Side-chain swaps in a nanobody against a Cystobacterineae carrier protein

A lone phenylalanine supplies the only aromatic ring at this site, beside a helix rich in leucine and valine. The target is a carrier domain-containing protein from Cystobacterineae, and the binder is a 116-residue nanobody. All structures and outcomes here are computed, and none has been confirmed by experiment.

Target sequence: MELNERIGKALRAAGMEDVPRSTSEPLAAYGMDSLLMVLSVAALEKEFSLRISGHEFSESSFESLDTLARWLRRLGAT

Starting nanobody: QVQLQESGGGLVQAGGSLRLSCVASGRSISDDVMVWFRQAPGKERKFVAAIMGSKTRYAESVKGRFTISRDNAKNTVHLQMNSLKPEDTAVYYCHSIDLETWRTYWGKGTQVTVSS

This is the structural model for those sequences.
Amino acid sequence: MELNERIGKALRAAGMEDVPRSTSEPLAAYGMDSLLMVLSVAALEKEFSLRISGHEFSESSFESLDTLARWLRRLGAT
Amino acid sequence: QVQLQESGGGLVQAGGSLRLSCVASGRSISDDVMVWFRQAPGKERKFVAAIMGSKTRYAESVKGRFTISRDNAKNTVHLQMNSLKPEDTAVYYCHSIDLETWRTYWGKGTQVTVSS
């Protein structure tokens, strides 16, 4: 299962019902805001068995699926 | 020690209403993200509603029927559930996310049963 597919699953679980197909599209156009971002962090920790807590939480990490994937790879997601 | 205690569940006929409460003790939840999840038998736990400050978010299946609110003076979050359907039958869990530490807490759940 590819990284972006797992990210999409987590975002849907957090409440983003229409996850973009293009990985460069701005997530804000699909409802990403500060609340969904927090919910998404919780869902991503569960999906990837990561501790995202304690790391710097950045709005720029959630700009697109591409930026989110790069951030998660830096945190150890595979 | 932090505890979340849900109440207000029960048996209700379709079309009816229930109001769930979740009272926190051991810490203030006024700056937390508060979430309701539900879990039907044999199914995974699913997002219902969340509140952070003045922002709210709802699962599509409950929009227009459920309202999340918070009473910071009582350290409590509520879920007003109107126009209930049998599909809403589940254990409802209160969940808090501490934005300073990112620790999370879960309540033990309250059963909601909607009969047709």

Numbering runs sequentially along each chain and follows no antibody scheme. Each candidate is made from, and compared with, the parent sequence, meaning the best design so far. Swaps are always in the binder.

Thr104 in CDR3 has no steady contact with the target. Does binding rise after Thr104→Gln?

Prediction: Yes, it rises, and this candidate becomes the parent sequence. Gln104 hydrogen-bonds to target Glu45, probably because its longer side chain spans a gap that threonine cannot.

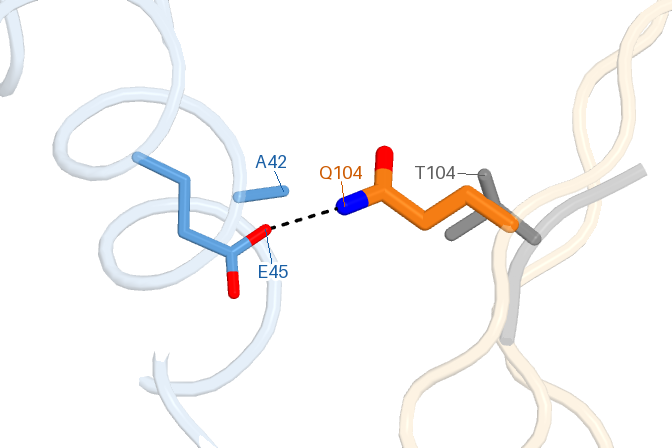
Thr104→Gln near target Ala42 and Glu45, with the old side chain gray, the new one orange and target residues blue. Dashes in these pictures mark polar contacts in a single prediction; a bond that most other predictions lack is treated as absent in the text.

Ala59 in CDR2 only grazes target Glu17. Is Ala59→Pro likely to hurt the interaction?

Prediction: Yes, it likely hurts. Proline grazes the same residue, but binder Val33 loses contact with target Leu35. The rigid ring may subtly shift the backbone.

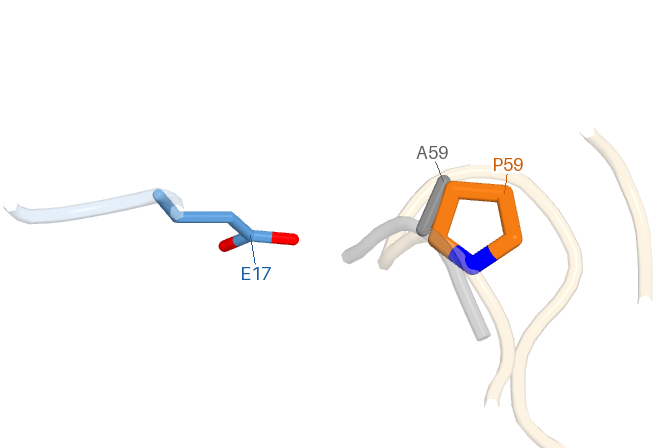
Ala59→Pro beside target Glu17.

Lys55 in CDR2 hydrogen-bonds to target Ser34. Is binding enhanced by Lys55→Gly?

Prediction: No, it is greatly diminished. The nanobody sits differently, with Gly55 brushing target Ser53 and Gly54. Losing the hydrogen bond and loosening the loop may both contribute.

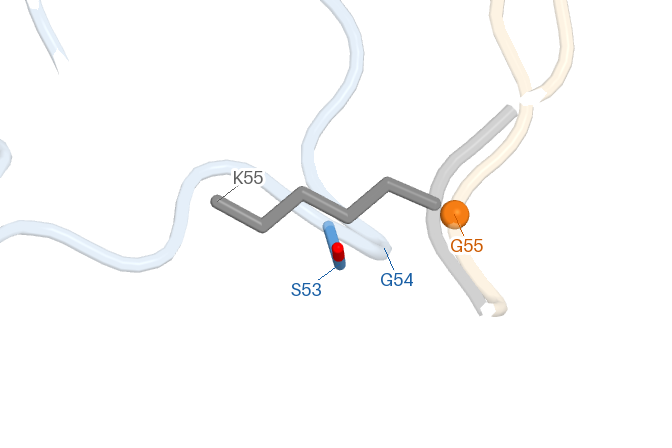
Lys55→Gly near target Ser53 and Gly54, with the old binder laid onto the new pose.

Gln104 in CDR3 hydrogen-bonds to target Glu45. Is Gln104→Met a gain, a loss or a wash?

Prediction: A wash, so glutamine stays. Methionine trades the hydrogen bond for packing against target Ala42, while binder Val33 loses target Leu35. Either long, uncharged side chain seems able to reach this helix usefully.

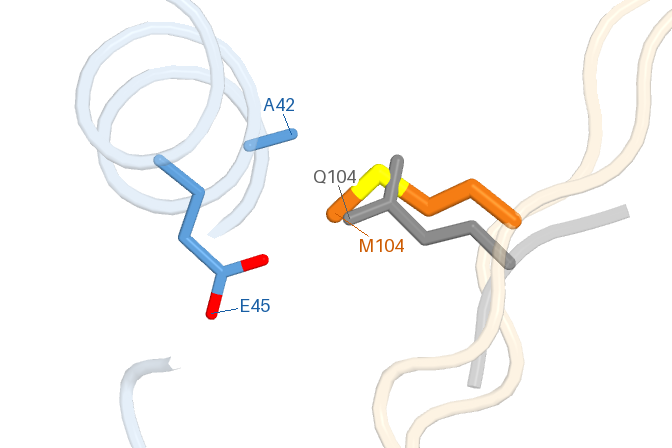
Gln104→Met beside target Ala42 and Glu45.

Ile97 in CDR3 rests against target Val38. Does binding rise after Ile97→Lys?

Prediction: No, it falls. Lysine keeps that contact, binder Glu44 gains a salt bridge to target Lys46, and binder Arg57 reaches target Leu39. However, binder Val33, Val35 and Phe47 lose target Leu35, Leu39 and Gly15, respectively. A charge probably suits this greasy patch poorly.

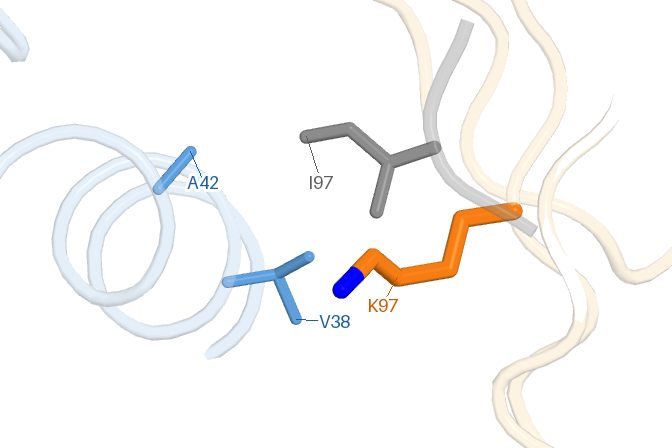
Ile97→Lys near target Val38 and Ala42.

Val33 in CDR1 touches target Leu35 and Val38, while Trp102 in CDR3 covers target Val38, Val41, Ser53, Gly54 and Phe57. Are Val33→Ile and Trp102→Glu together likely to hurt the interaction?

Prediction: Yes, severely. No reliable arrangement of the complex emerges. Replacing an aromatic ring with a charge on a hydrophobic surface looks costly, but this pair cannot show which swap is responsible.

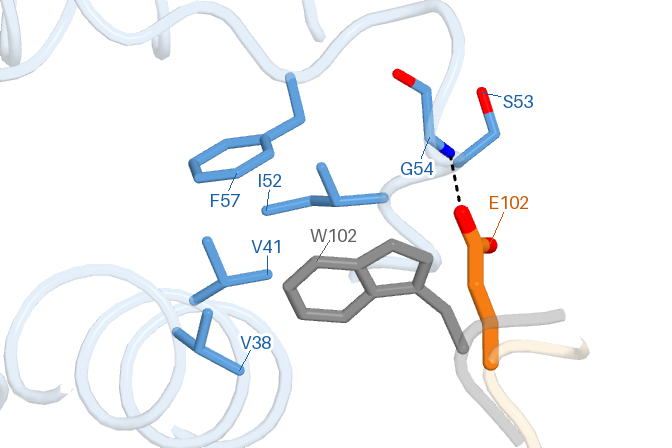
Trp102→Glu with target Val38, Val41 and Phe57.

Val35 in CDR1 contacts target Leu39, and Ala50 in CDR2 nestles against target Leu35 and Leu39. Is binding enhanced by Val35→Ile with Ala50→Trp?

Prediction: No, it is sharply diminished, and the nanobody cannot be placed with confidence. Both swaps add bulk where the target's leucines probably leave little room.

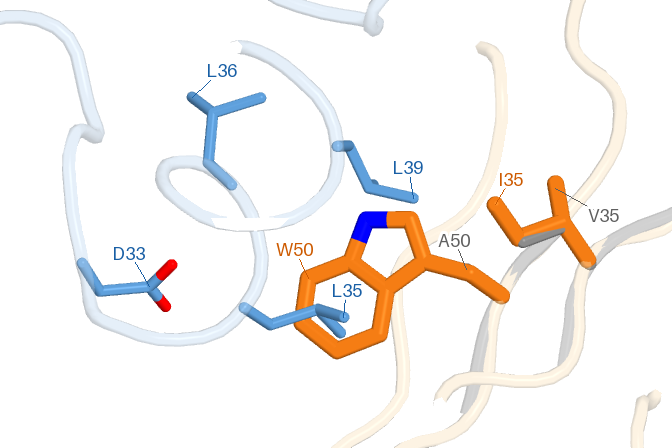
Ala50→Trp and Val35→Ile laid onto the earlier pose, near target Leu35 and Leu39.

Leu99 in CDR3 leans on target Val38. A quick check on Leu99→Phe: gain, loss or wash?

Prediction: A large loss. Phenylalanine meets the same valine, so the contacts do not explain the drop.

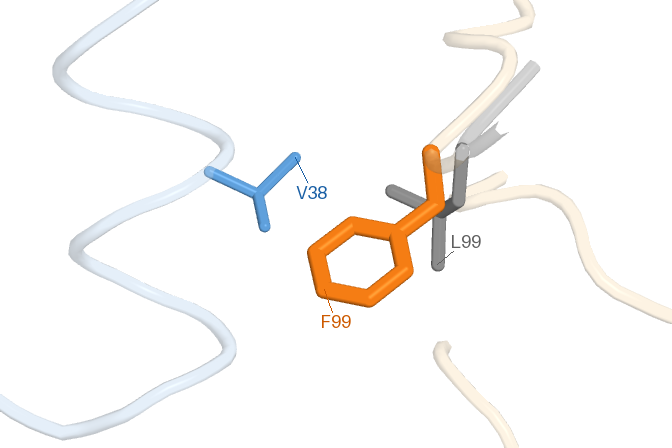
Leu99→Phe beside target Val38.

Binder Gln104 still holds its hydrogen bond to target Glu45. Does binding rise after Gln104→Asp?

Prediction: No, it falls. Aspartate makes no lasting contact. It is probably too short, like the original threonine, and its negative charge may also repel the target's glutamate.

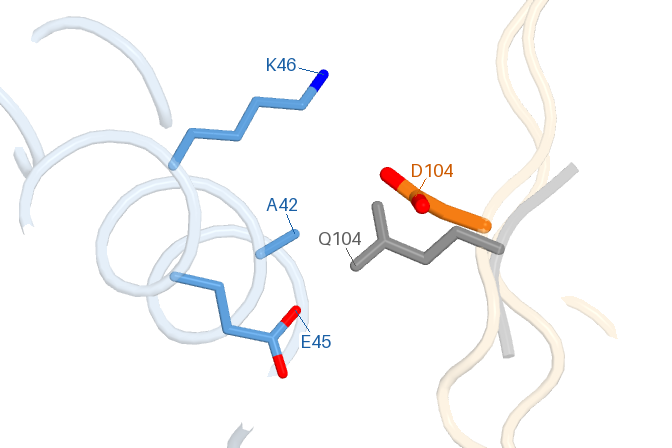
Gln104→Asp near target Ala42, Glu45 and Lys46.

In CDR2, Ala50 touches target Leu35 and Leu39, and Met52 lies against target Ser34 and Leu35. Is Ala50→Trp with Met52→Tyr likely to hurt the interaction?

Prediction: Yes, badly, and the binder's placement becomes uncertain. Both candidates carrying Trp50 fare alike, which suggests crowding there, although neither isolates that swap.

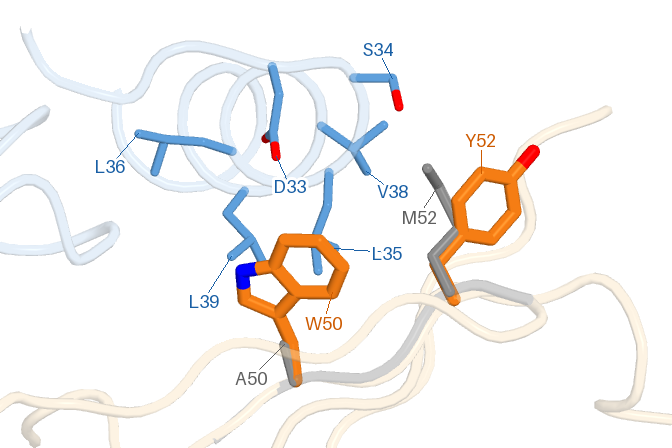
Met52→Tyr and Ala50→Trp laid onto the earlier pose, near target Ser34, Leu35 and Leu39.

Binder Ala50 sits against those same leucines, while binder Trp102 covers the patch around target Val41 and Phe57. Is binding enhanced by Ala50→Gln with Trp102→Tyr?

Prediction: No, it is greatly diminished. Gln50 touches target Leu35 and hydrogen-bonds to its backbone, and Tyr102 keeps most of tryptophan's contacts. Binder Phe37 and Gln104 gain packing, but Val33 loses target Leu35, and binder Lys55 and Arg57 lose their hydrogen bonds to target Ser34 and Gly15. A larger residue 50 may displace CDR2, though tyrosine could share the blame.

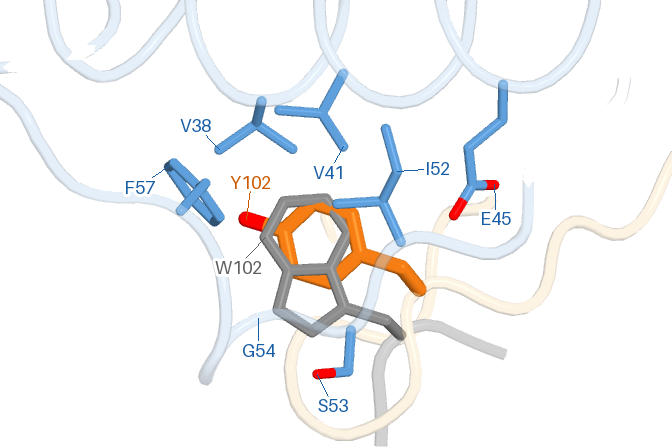
Trp102→Tyr among target Val38, Val41, Gly54 and Phe57.

Trp102 in CDR3 spreads over target Val38, Val41, Ser53, Gly54 and Phe57. Is Trp102→Phe alone a gain, a loss or a wash?

Prediction: A gain, and the swap joins the parent sequence. Phe102 contacts target Val41, Gly54 and Phe57, and binder Gln104 now also meets target Ala42. The smaller ring may let the loop settle more snugly.

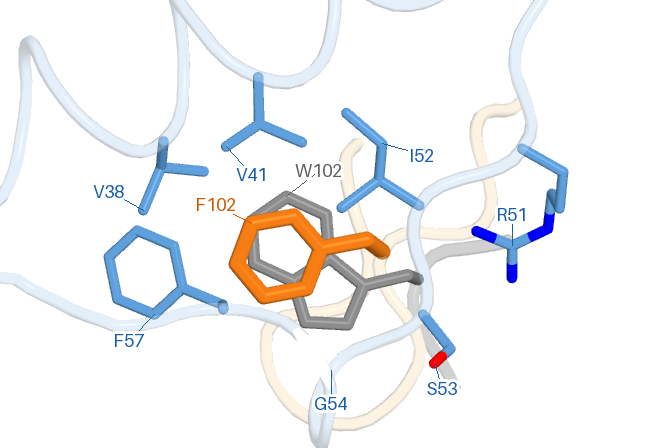
Trp102→Phe among target Val38, Val41, Gly54 and Phe57.

In CDR3, His95 only skims target Ala42, as Glu100 does target Gly54. Does binding rise after His95→Leu with Glu100→Tyr?

Prediction: No, it stays about flat, and neither swap is kept. Leu95 makes no stable contact, and Tyr100 still only skims the glycine. Both positions appear peripheral.

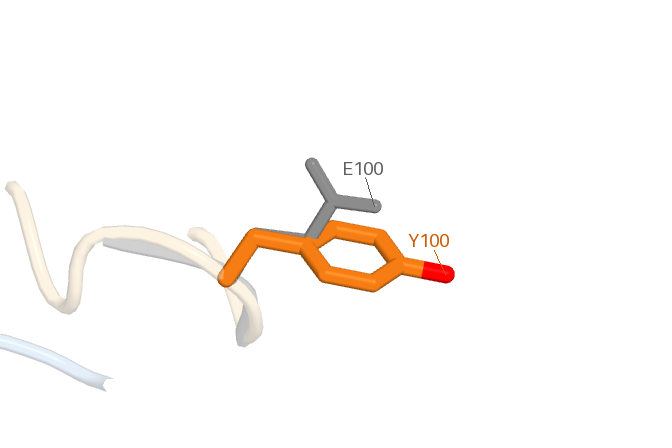
Glu100→Tyr, with no target residue close enough to be drawn.

Arg57 in CDR2 hydrogen-bonds to the backbone of target Gly15 and lies along target Leu36. Is Arg57→Ser likely to hurt the interaction?

Prediction: Yes, severely. The nanobody has no dependable docking position. Serine is presumably too short to replace either arginine's polar tip or its hydrocarbon stem.

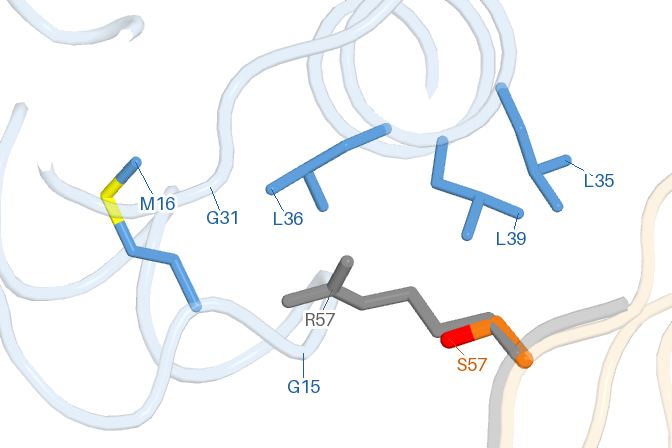
Arg57→Ser laid onto the earlier pose, near target Gly15, Gly31 and Leu36.

Val33 in CDR1 fits against target Leu35 and Val38. Is binding enhanced by Val33→Ile alone?

Prediction: No, it is greatly diminished. Isoleucine keeps both contacts, but binder Ala50 loses target Leu35, as if the extra carbon wedges the surfaces apart. The earlier loss with this swap and Trp102→Glu therefore cannot simply be blamed on glutamate.

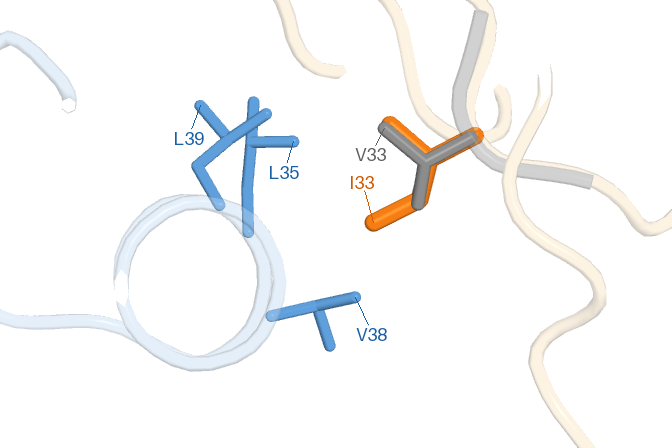
Val33→Ile beside target Leu35, Val38 and Leu39.

Val35 in CDR1 presses on target Leu39, while Asp98 in CDR3 has no consistent target contact. A quick check on Val35→Ala with Asp98→Glu: gain, loss or wash?

Prediction: A gain, and both swaps enter the parent sequence. Ala35 only brushes target Leu39 and Glu98 makes no steady contact, yet binder Val33 now reaches that leucine and binder Phe47 reaches target Ala14. Trimming residue 35 may allow a closer fit, but neither swap is tested alone.

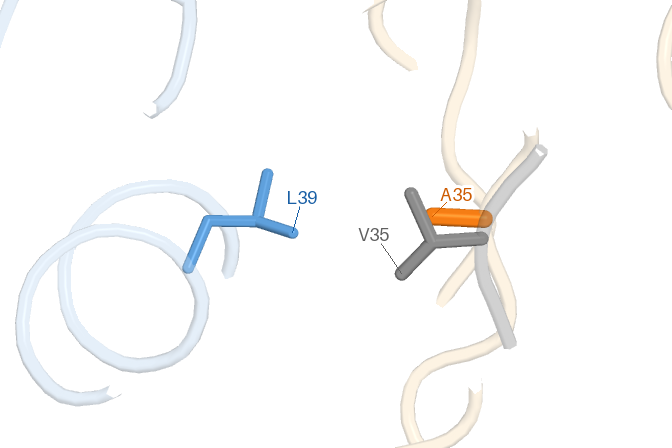
Val35→Ala beside target Leu39.

Binder Ala35 lightly touches target Leu39, and binder Ile97 now contacts target Val38, Leu39 and Ala42. Does binding rise after Ala35→Glu with Ile97→Val?

Prediction: No, it falls steeply. Glu35 presses against target Leu39, and Val97 keeps only target Val38. Burying a charge and thinning the hydrophobic packing could each contribute.

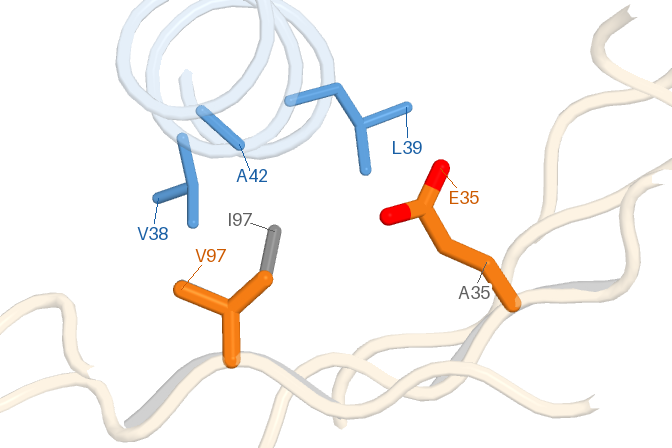
Ile97→Val and Ala35→Glu near target Val38, Leu39 and Ala42.

In CDR3, Ile97 spans target Val38, Leu39 and Ala42, and Leu99 shares that valine. Is Ile97→Asp with Leu99→Pro likely to hurt the interaction?

Prediction: Yes, it likely hurts. Asp97 retains only target Val38, Pro99 scarcely reaches it, and binder Ala50 loses target Leu39. The pair probably strips nonpolar cover from the helix.

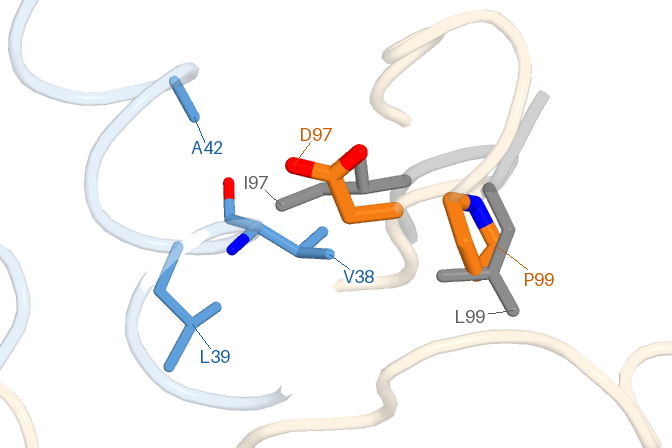
Ile97→Asp and Leu99→Pro near target Val38, Leu39 and Ala42.

The best design overall carries Val35→Ala, Asp98→Glu, Trp102→Phe and Thr104→Gln. Its interface is modelled with confidence, and its predicted binding is far better than the starting nanobody's.

Final sequence: QVQLQESGGGLVQAGGSLRLSCVASGRSISDDVMAWFRQAPGKERKFVAAIMGSKTRYAESVKGRFTISRDNAKNTVHLQMNSLKPEDTAVYYCHSIELETFRQYWGKGTQVTVSS

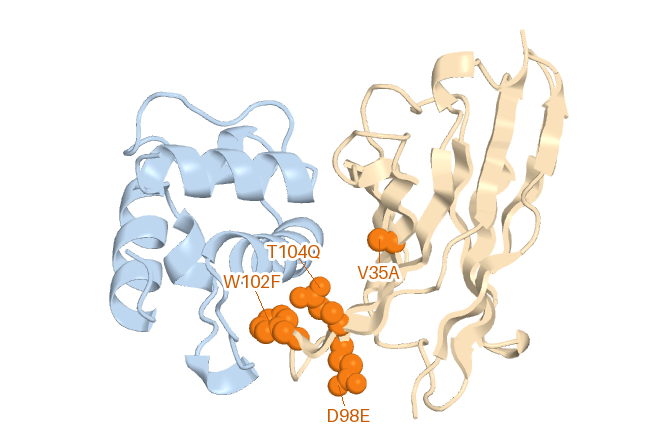
The final complex, with the target pale blue, the binder pale orange and side chains that differ from the start as orange spheres.

The predictions favor a closely fitted, nonpolar surface around target Leu35, Val38 and Leu39. The binder supplies it with Val33, Phe47, Met52, Ile97 and Leu99, together with small alanines at 35 and 50, although the evidence for those alanines comes from paired swaps. Size appears to matter as well as greasiness, since even isoleucine at 33 or phenylalanine at 99 brings a large predicted loss.

Around that core, the predictions favor phenylalanine at binder position 102 against target Val41 and Phe57, and a long, uncharged side chain at 104 reaching target Ala42 or Glu45. They also favor keeping binder Lys55, which hydrogen-bonds to target Ser34, and binder Arg57, which in the final design hydrogen-bonds to the backbone of target Gly15 and Gly31. They argue against shortening those two anchors, adding bulk or charge to the core, and placing proline at binder position 59 or aspartate at 104.